Reshaping a minibinder against a thioesterase domain

An arginine projects from a loop at one side of this site, near a short helix and an exposed strand edge. The target is a thioesterase domain-containing protein from a Deltaproteobacteria bacterium, and the binder has 68 residues. Nothing was measured in a laboratory: every structure and every outcome came from computational prediction.

Target sequence: MGIPHTPPARFEVEEDGAVVLPMDHPLAHDGVYLSCALVELAAQLAGRALGSSTVARAGVLVEVRELRLAARAVAGGTRLLPELVIERAAPPLPRVFVRLPGVLEARLTLKVAG

Starting binder: MSEEVKKAKEVIEKALKQGKDVKIIIFVKDNKPYLGIVEEDGSVIPLPVDDLDDLEEINDAILENRKF

Predicted complex (target, then binder):
Amino acid sequence: MGIPHTPPARFEVEEDGAVVLPMDHPLAHDGVYLSCALVELAAQLAGRALGSSTVARAGVLVEVRELRLAARAVAGGTRLLPELVIERAAPPLPRVFVRLPGVLEARLTLKVAG
Amino acid sequence: MSEEVKKAKEVIEKALKQGKDVKIIIFVKDNKPYLGIVEEDGSVIPLPVDDLDDLEEINDAILENRKF
């Protein structure tokens, strides 16, 4: 039911950690992302920071706490330089603070199956 | 507006106006991402991310109560 979440749902991260929001992404509507939809980007970045390649895949849960939005929406083509702080790297509940400047900030806990 | 969105919006607005955090989970089902709004009793209200109107309601509820 619904469109499969495949490679187009994954965001490309540049060598310097920057992300350019694609114009044509499942989370975009007319080239615009609602800020809350970019919690998915935050989750992908948190997983990458912890060395996990599968953080936002089937059967994996990401808990989002303290979500705050800086703006309602952000345009595709925007280049973001995310800020991440690994607050706890150790299993079973690693925690990463993610800030997408001008978009959102949140604390993410990755639930590692066991 | 779906019944799930109405419930989720009420949960978010009530929690944030009381100064409480709203727990959100991200999960994948059938290769599609969902946002789940977690109620105080642990129940999850699933919100598909592909319905812009529904997502706008949730986005605005968070923004109006938790902007920084």

The binder's first strand paired with target V62 and V64, while its second helix lay against target L34, C36, L69 and that arginine, R72. Each step mutated the best design so far, called the incumbent, and was compared with it.

The first step was D21A. Binder D21, in a loop, had rested against target R65 and E66 and hydrogen bonded to the E66 backbone. The predicted outcome for binding was a steep decline, and no reliable pose emerged. Alanine cannot make that side-chain bond, which may have anchored the approach to the strand.

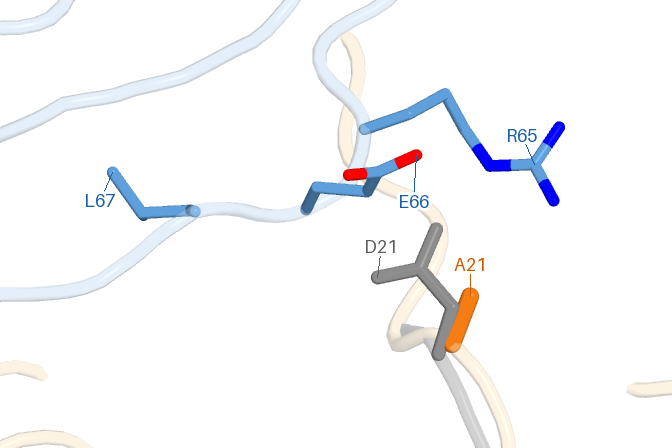
D21A laid onto the earlier pose near target R65, E66 and L67, with the old side chain gray, the new one orange and target residues blue. Only one of the repeated predictions is pictured each time, with dashes for its possible hydrogen bonds; some don't hold up in repeat predictions, and the text doesn't count them.

Next came N59S in the second helix, where asparagine had touched target L34 and C36 and hydrogen bonded to the backbones of C36 and R72. The variant showed much poorer predicted binding. Serine only grazed its neighbors and was probably too short to bridge the two backbone segments.

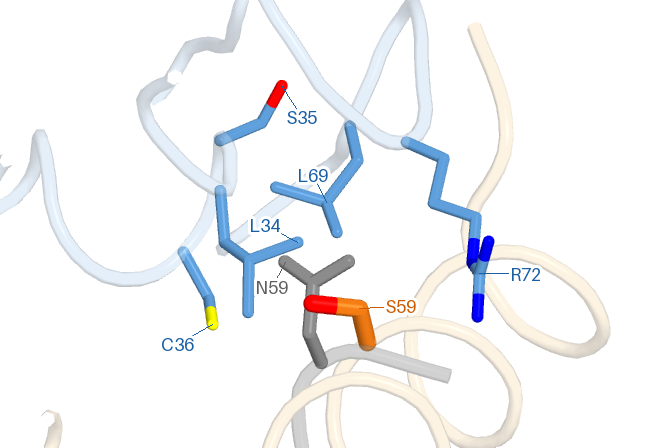
N59S beside target L34, C36 and R72.

I24V shortened a first-strand residue that lay against target V64 and paired with its backbone. Owing to this mutation, the modeled complex weakened. Both contacts survived and binder V28 newly reached target T6, so the contacts leave the decline unexplained.

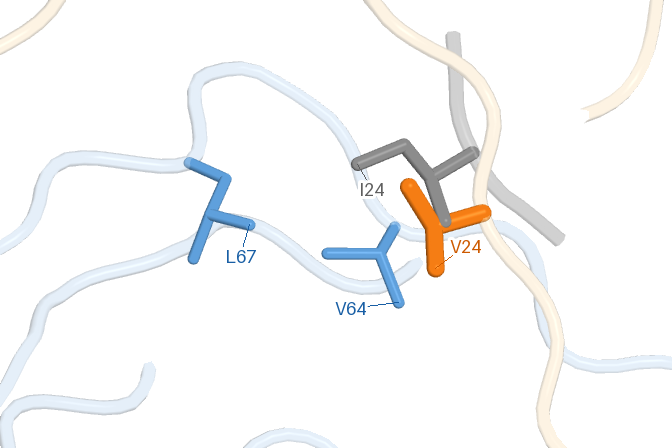
I24V beside target V64 and L67.

I24V was then combined with N31E, N59H and D60E. Besides the contacts of I24 and N59, this involved a loop residue grazing target T6 and the salt bridge from binder D60 to target R72. The resulting binder was predicted to grip far less firmly, with no trustworthy pose. I24V had already hurt alone, but the blame could not be apportioned.

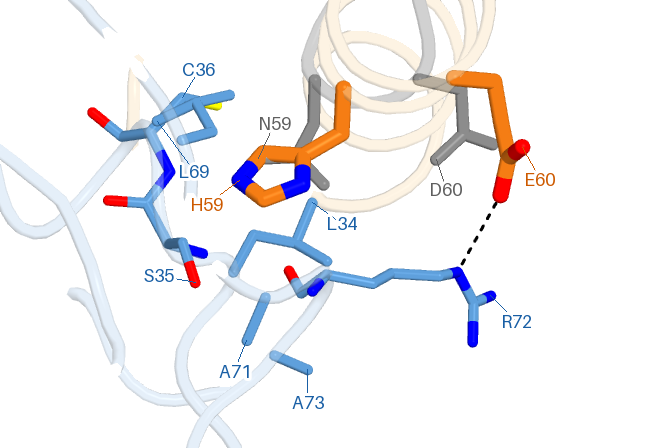
N59H and D60E near target L34, C36 and R72.

P33R replaced a second-strand proline that hardly reached target E40. When it was modeled, the complex was essentially unaffected, and the starting design remained the incumbent. Arginine met target P8 and formed a salt bridge with E40, perhaps gaining no more than it cost to strip water from the charges.

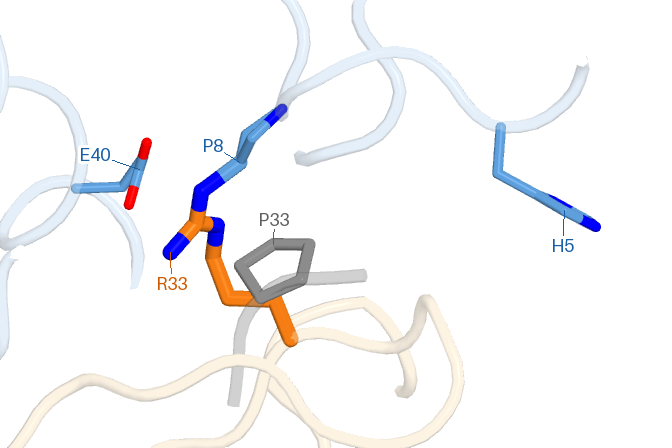
P33R near target H5, P8 and E40.

I26E put a charge into the first strand, where isoleucine had contacted target V39, V62 and V64 and paired with the V62 backbone. Predicted binding improved, making this the incumbent. Glutamate kept the pairing and lay against target V39 and E40, despite sharing the latter's charge. Binder L35 also gained target C36 and V39, and binder V49 gained target A37, so the benefit may have come from a subtle reseating.

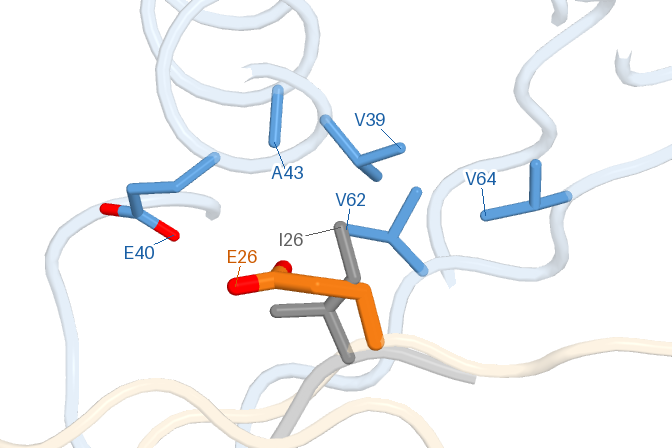
I26E among target V39, E40, V62 and V64.

L52I altered a second-helix residue resting on target H29 and L34. The variant showed practically unchanged predicted binding and was set aside. Isoleucine kept both partners, suggesting that either greasy shape suited this spot.

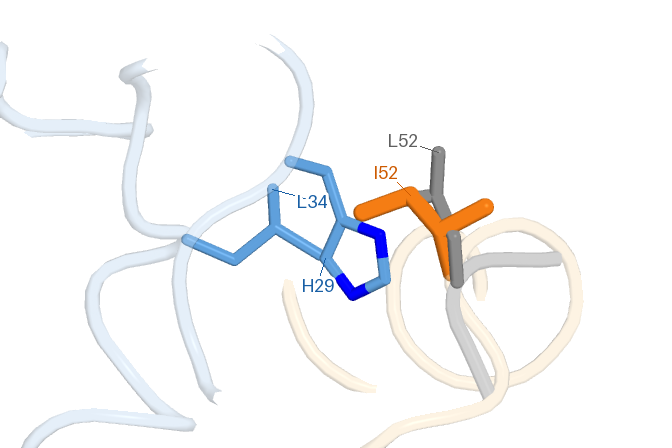
L52I beside target H29 and L34.

P33I replaced a proline that by now touched target P8, L27 and E40. With this mutation the modeled complex strengthened, and it became the incumbent. Isoleucine contacted L27 and E40, adding no partner. Its branched, nonpolar side chain may have suited both the strand and L27 better than proline or arginine, though arginine was tried on an earlier design.

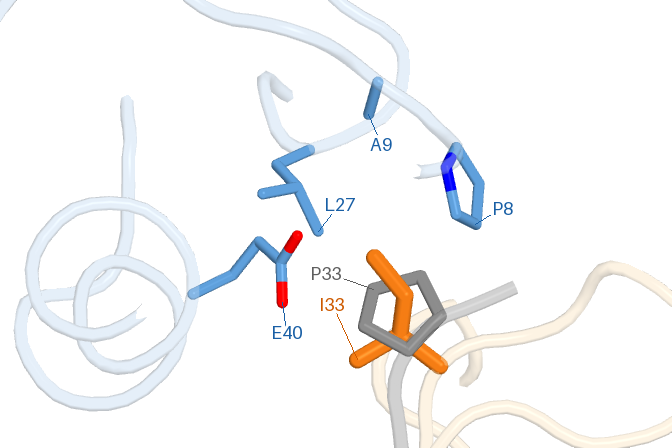
P33I near target P8, L27 and E40.

The following step combined D21Q, V22L, I25E and E26V. Binder D21 had held target R65 and E66, V22 had grazed target V64, I25 had covered target L61, and E26 had met target V39 and E40. This yielded a binder expected to hold far more loosely. Q21 kept the backbone hydrogen bond but lost the salt bridge D21 had developed with R65, while E25 set a charge against greasy L61. Either could have contributed.

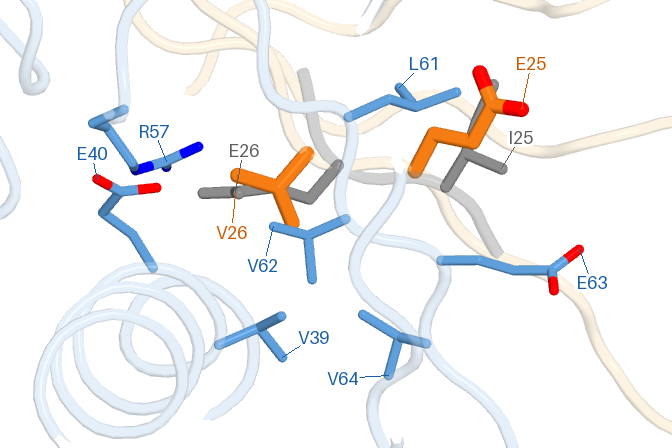
E26V and I25E near target V39, E40 and L61.

V22H on its own changed that loop valine at the fringe of target V64. In the model, the complex was strongly destabilized. Histidine made the same marginal contact, so the cause may have lain in the binder's own loop packing.

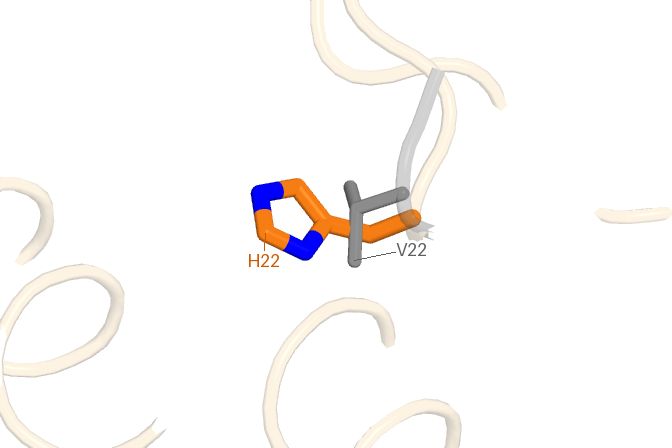
V22H, with no target residue close enough to be drawn.

E26A trimmed the glutamate lying against target V39 and E40. The predicted outcome was a sharp fall in binding. Alanine merely brushed target V60, the pairing with V62 vanished, and binder D21 lost its hydrogen bond to target E66. Removing the like charge was evidently not enough; the strand seemed to need a longer side chain here.

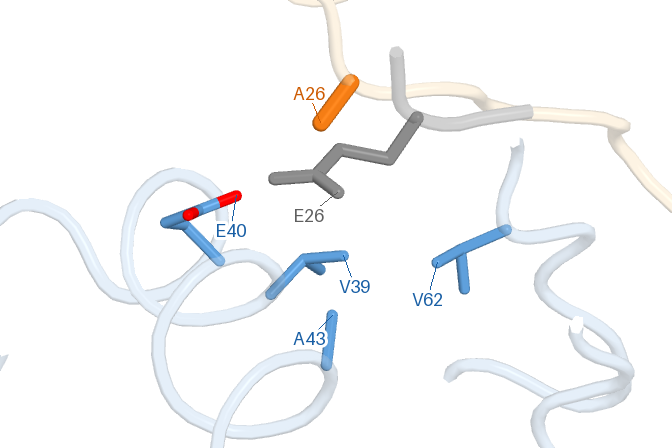
E26A near target V39, E40 and V62.

L52I was then joined by E57V, L63Y and K67R. Binder L52 had touched target H29 and L34, and L63 had touched target L69, A71 and R72, whereas E57 and K67 had no lasting partners. The variant showed better predicted binding, and all four mutations entered the incumbent. I52 and Y63 kept their predecessors' partners, V57 had none, and R67 skimmed target R68 and L69. Binder E56 and D60 now pressed against target R72, and binder N59 added a hydrogen bond to the target S35 backbone, although a couple of other contacts lapsed. The helix may have settled more snugly, but no single mutation could be credited.

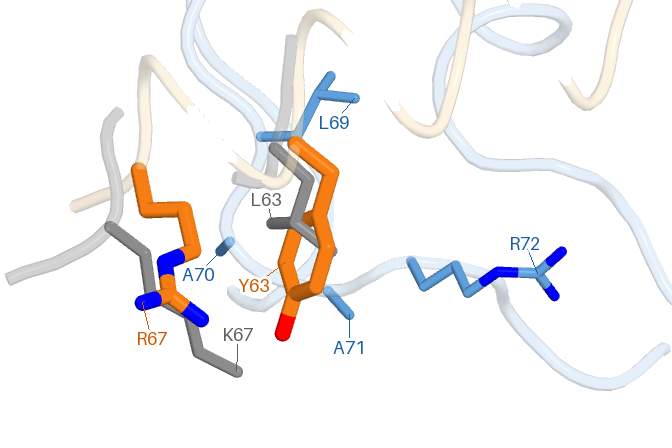
L63Y and K67R near target L69, A71 and R72.

F68V shrank the binder's terminal residue, which had spread over target R68, L69, A70, L104 and E105. The modeled complex held about as before, and the incumbent stayed. Valine lost L104 but made a backbone hydrogen bond with L69, suggesting that the ring was dispensable.

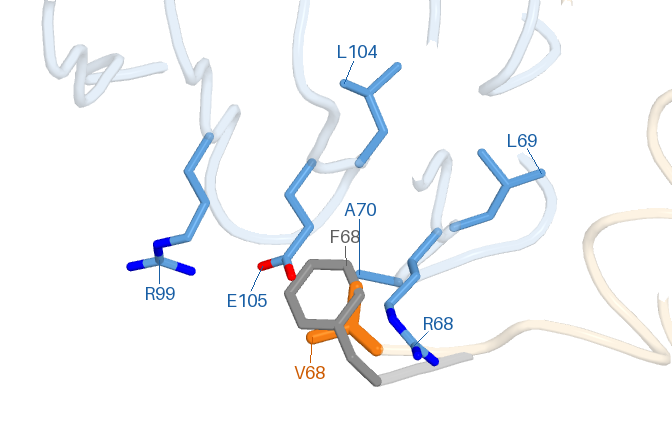
F68V near target R68, L69, L104 and E105.

K23W, L55F, I62F and R67Q came together. Binder K23 had formed a salt bridge with target E63, L55 had covered target L34 and C36, I62 had covered target L67 and L69, and R67 had been peripheral. The new binder was predicted to grip much less firmly and found no dependable pose. Three added aromatic side chains may have crowded the interface, and K23's charge was gone too.

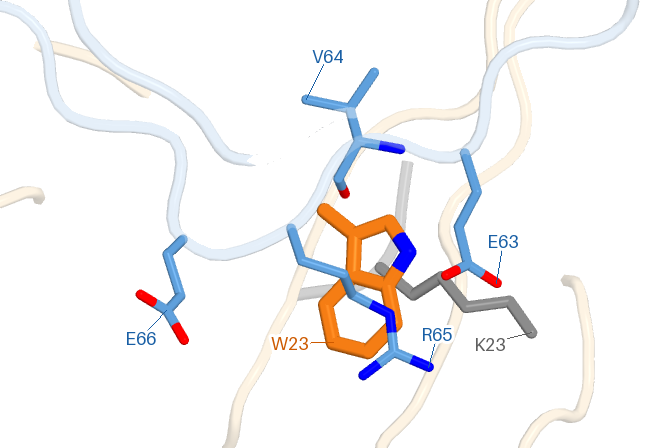
K23W laid onto the earlier pose near target E63 and R65.

Another step combined K23F, I24L, E26I and R67K. Binder K23 had engaged target E63 and R65, I24 had paired with target V64, and R67 had skimmed target R68 and L69. Binder E26, still against target V39 and E40, had by now acquired a salt bridge with target R57. When modeled, the complex was greatly destabilized. The pose shifted, K67 made no stable contact, and both salt bridges and the backbone pairing at positions 24 and 26 disappeared, probably unseating the strand.

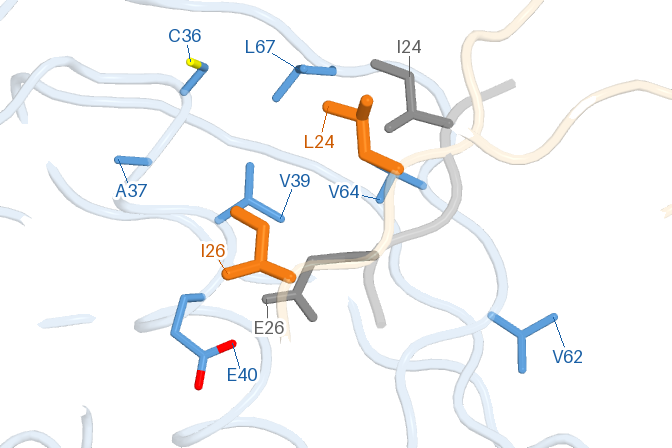
E26I and I24L near target V39, E40, V62 and V64.

F27V changed a first-strand residue that only brushed target V60 and L61. The predicted outcome was a large drop in binding. Valine had no consistent partner, and neighboring binder E26 lost target V39, E40 and its pairing with V62. The ring may have propped the strand in position.

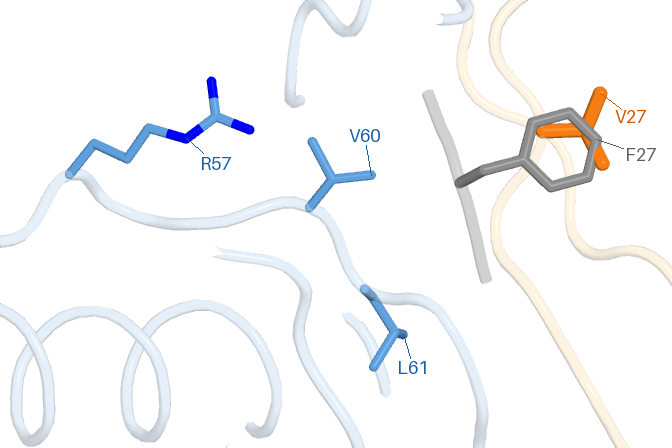
F27V near target R57, V60 and L61.

F27Y added a hydroxyl to that same lightly touching ring. The variant showed much the same predicted binding and was not kept. Tyrosine still brushed target V60 and L61, consistent with a need for aromatic bulk.

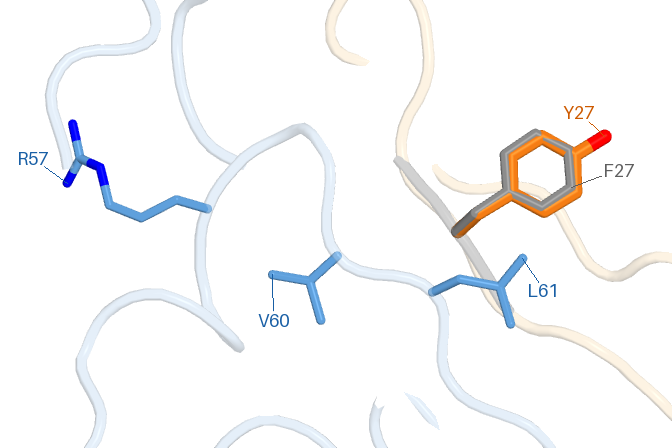
F27Y near target R57, V60 and L61.

K23Q, E26D, I33M and L55Y were made together. Binder K23 and E26 had formed salt bridges with target E63 and R57, I33 had touched target P8, L27 and E40, and L55 had covered target L34 and C36. Owing to this set, the modeled complex weakened. Q23 kept a hydrogen bond to E63, but both salt bridges were lost and M33 missed P8. These losses may have outweighed Y55's new hydrogen bonds to the backbones of target C36 and A37.

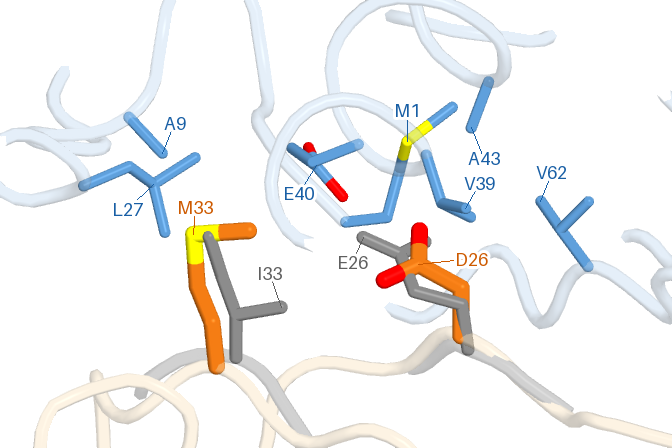
E26D and I33M near target L27, V39 and E40.

The best design therefore carried I26E, P33I, L52I, E57V, L63Y and K67R. Its interface was confidently modeled, and it was predicted to bind far better than the start.

Final binder: MSEEVKKAKEVIEKALKQGKDVKIIEFVKDNKIYLGIVEEDGSVIPLPVDDIDDLEVINDAIYENRRF

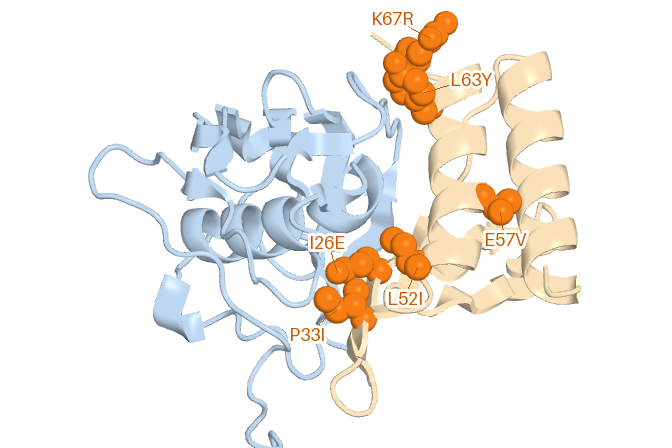
The final complex, with the target pale blue, the binder pale orange and side chains that differ from the start as orange spheres.

The predictions favored a binder whose strand stayed paired with target V62 and V64. That meant aspartate at binder position 21 for the target E66 backbone, valine at 22, isoleucine at 24, glutamate at 26 between target V39, E40 and R57, and an aromatic ring at 27. Isoleucine was preferred at 33, beside target L27. Lysine at 23 also appeared useful opposite target E63, although it was never changed alone.

Along the helix, the models favored asparagine at binder position 59 to bridge the target backbone. The best design surrounded it with acids at 56 and 60 for target R72 and hydrophobic side chains at 52, 55, 62 and 63 over target L34, C36 and L69. Positions 52 and 68 tolerated the nonpolar swaps tried. The predictions argued against shortening 21, 24, 26, 27 or 59, placing histidine at 22, or adding several bulky rings at once.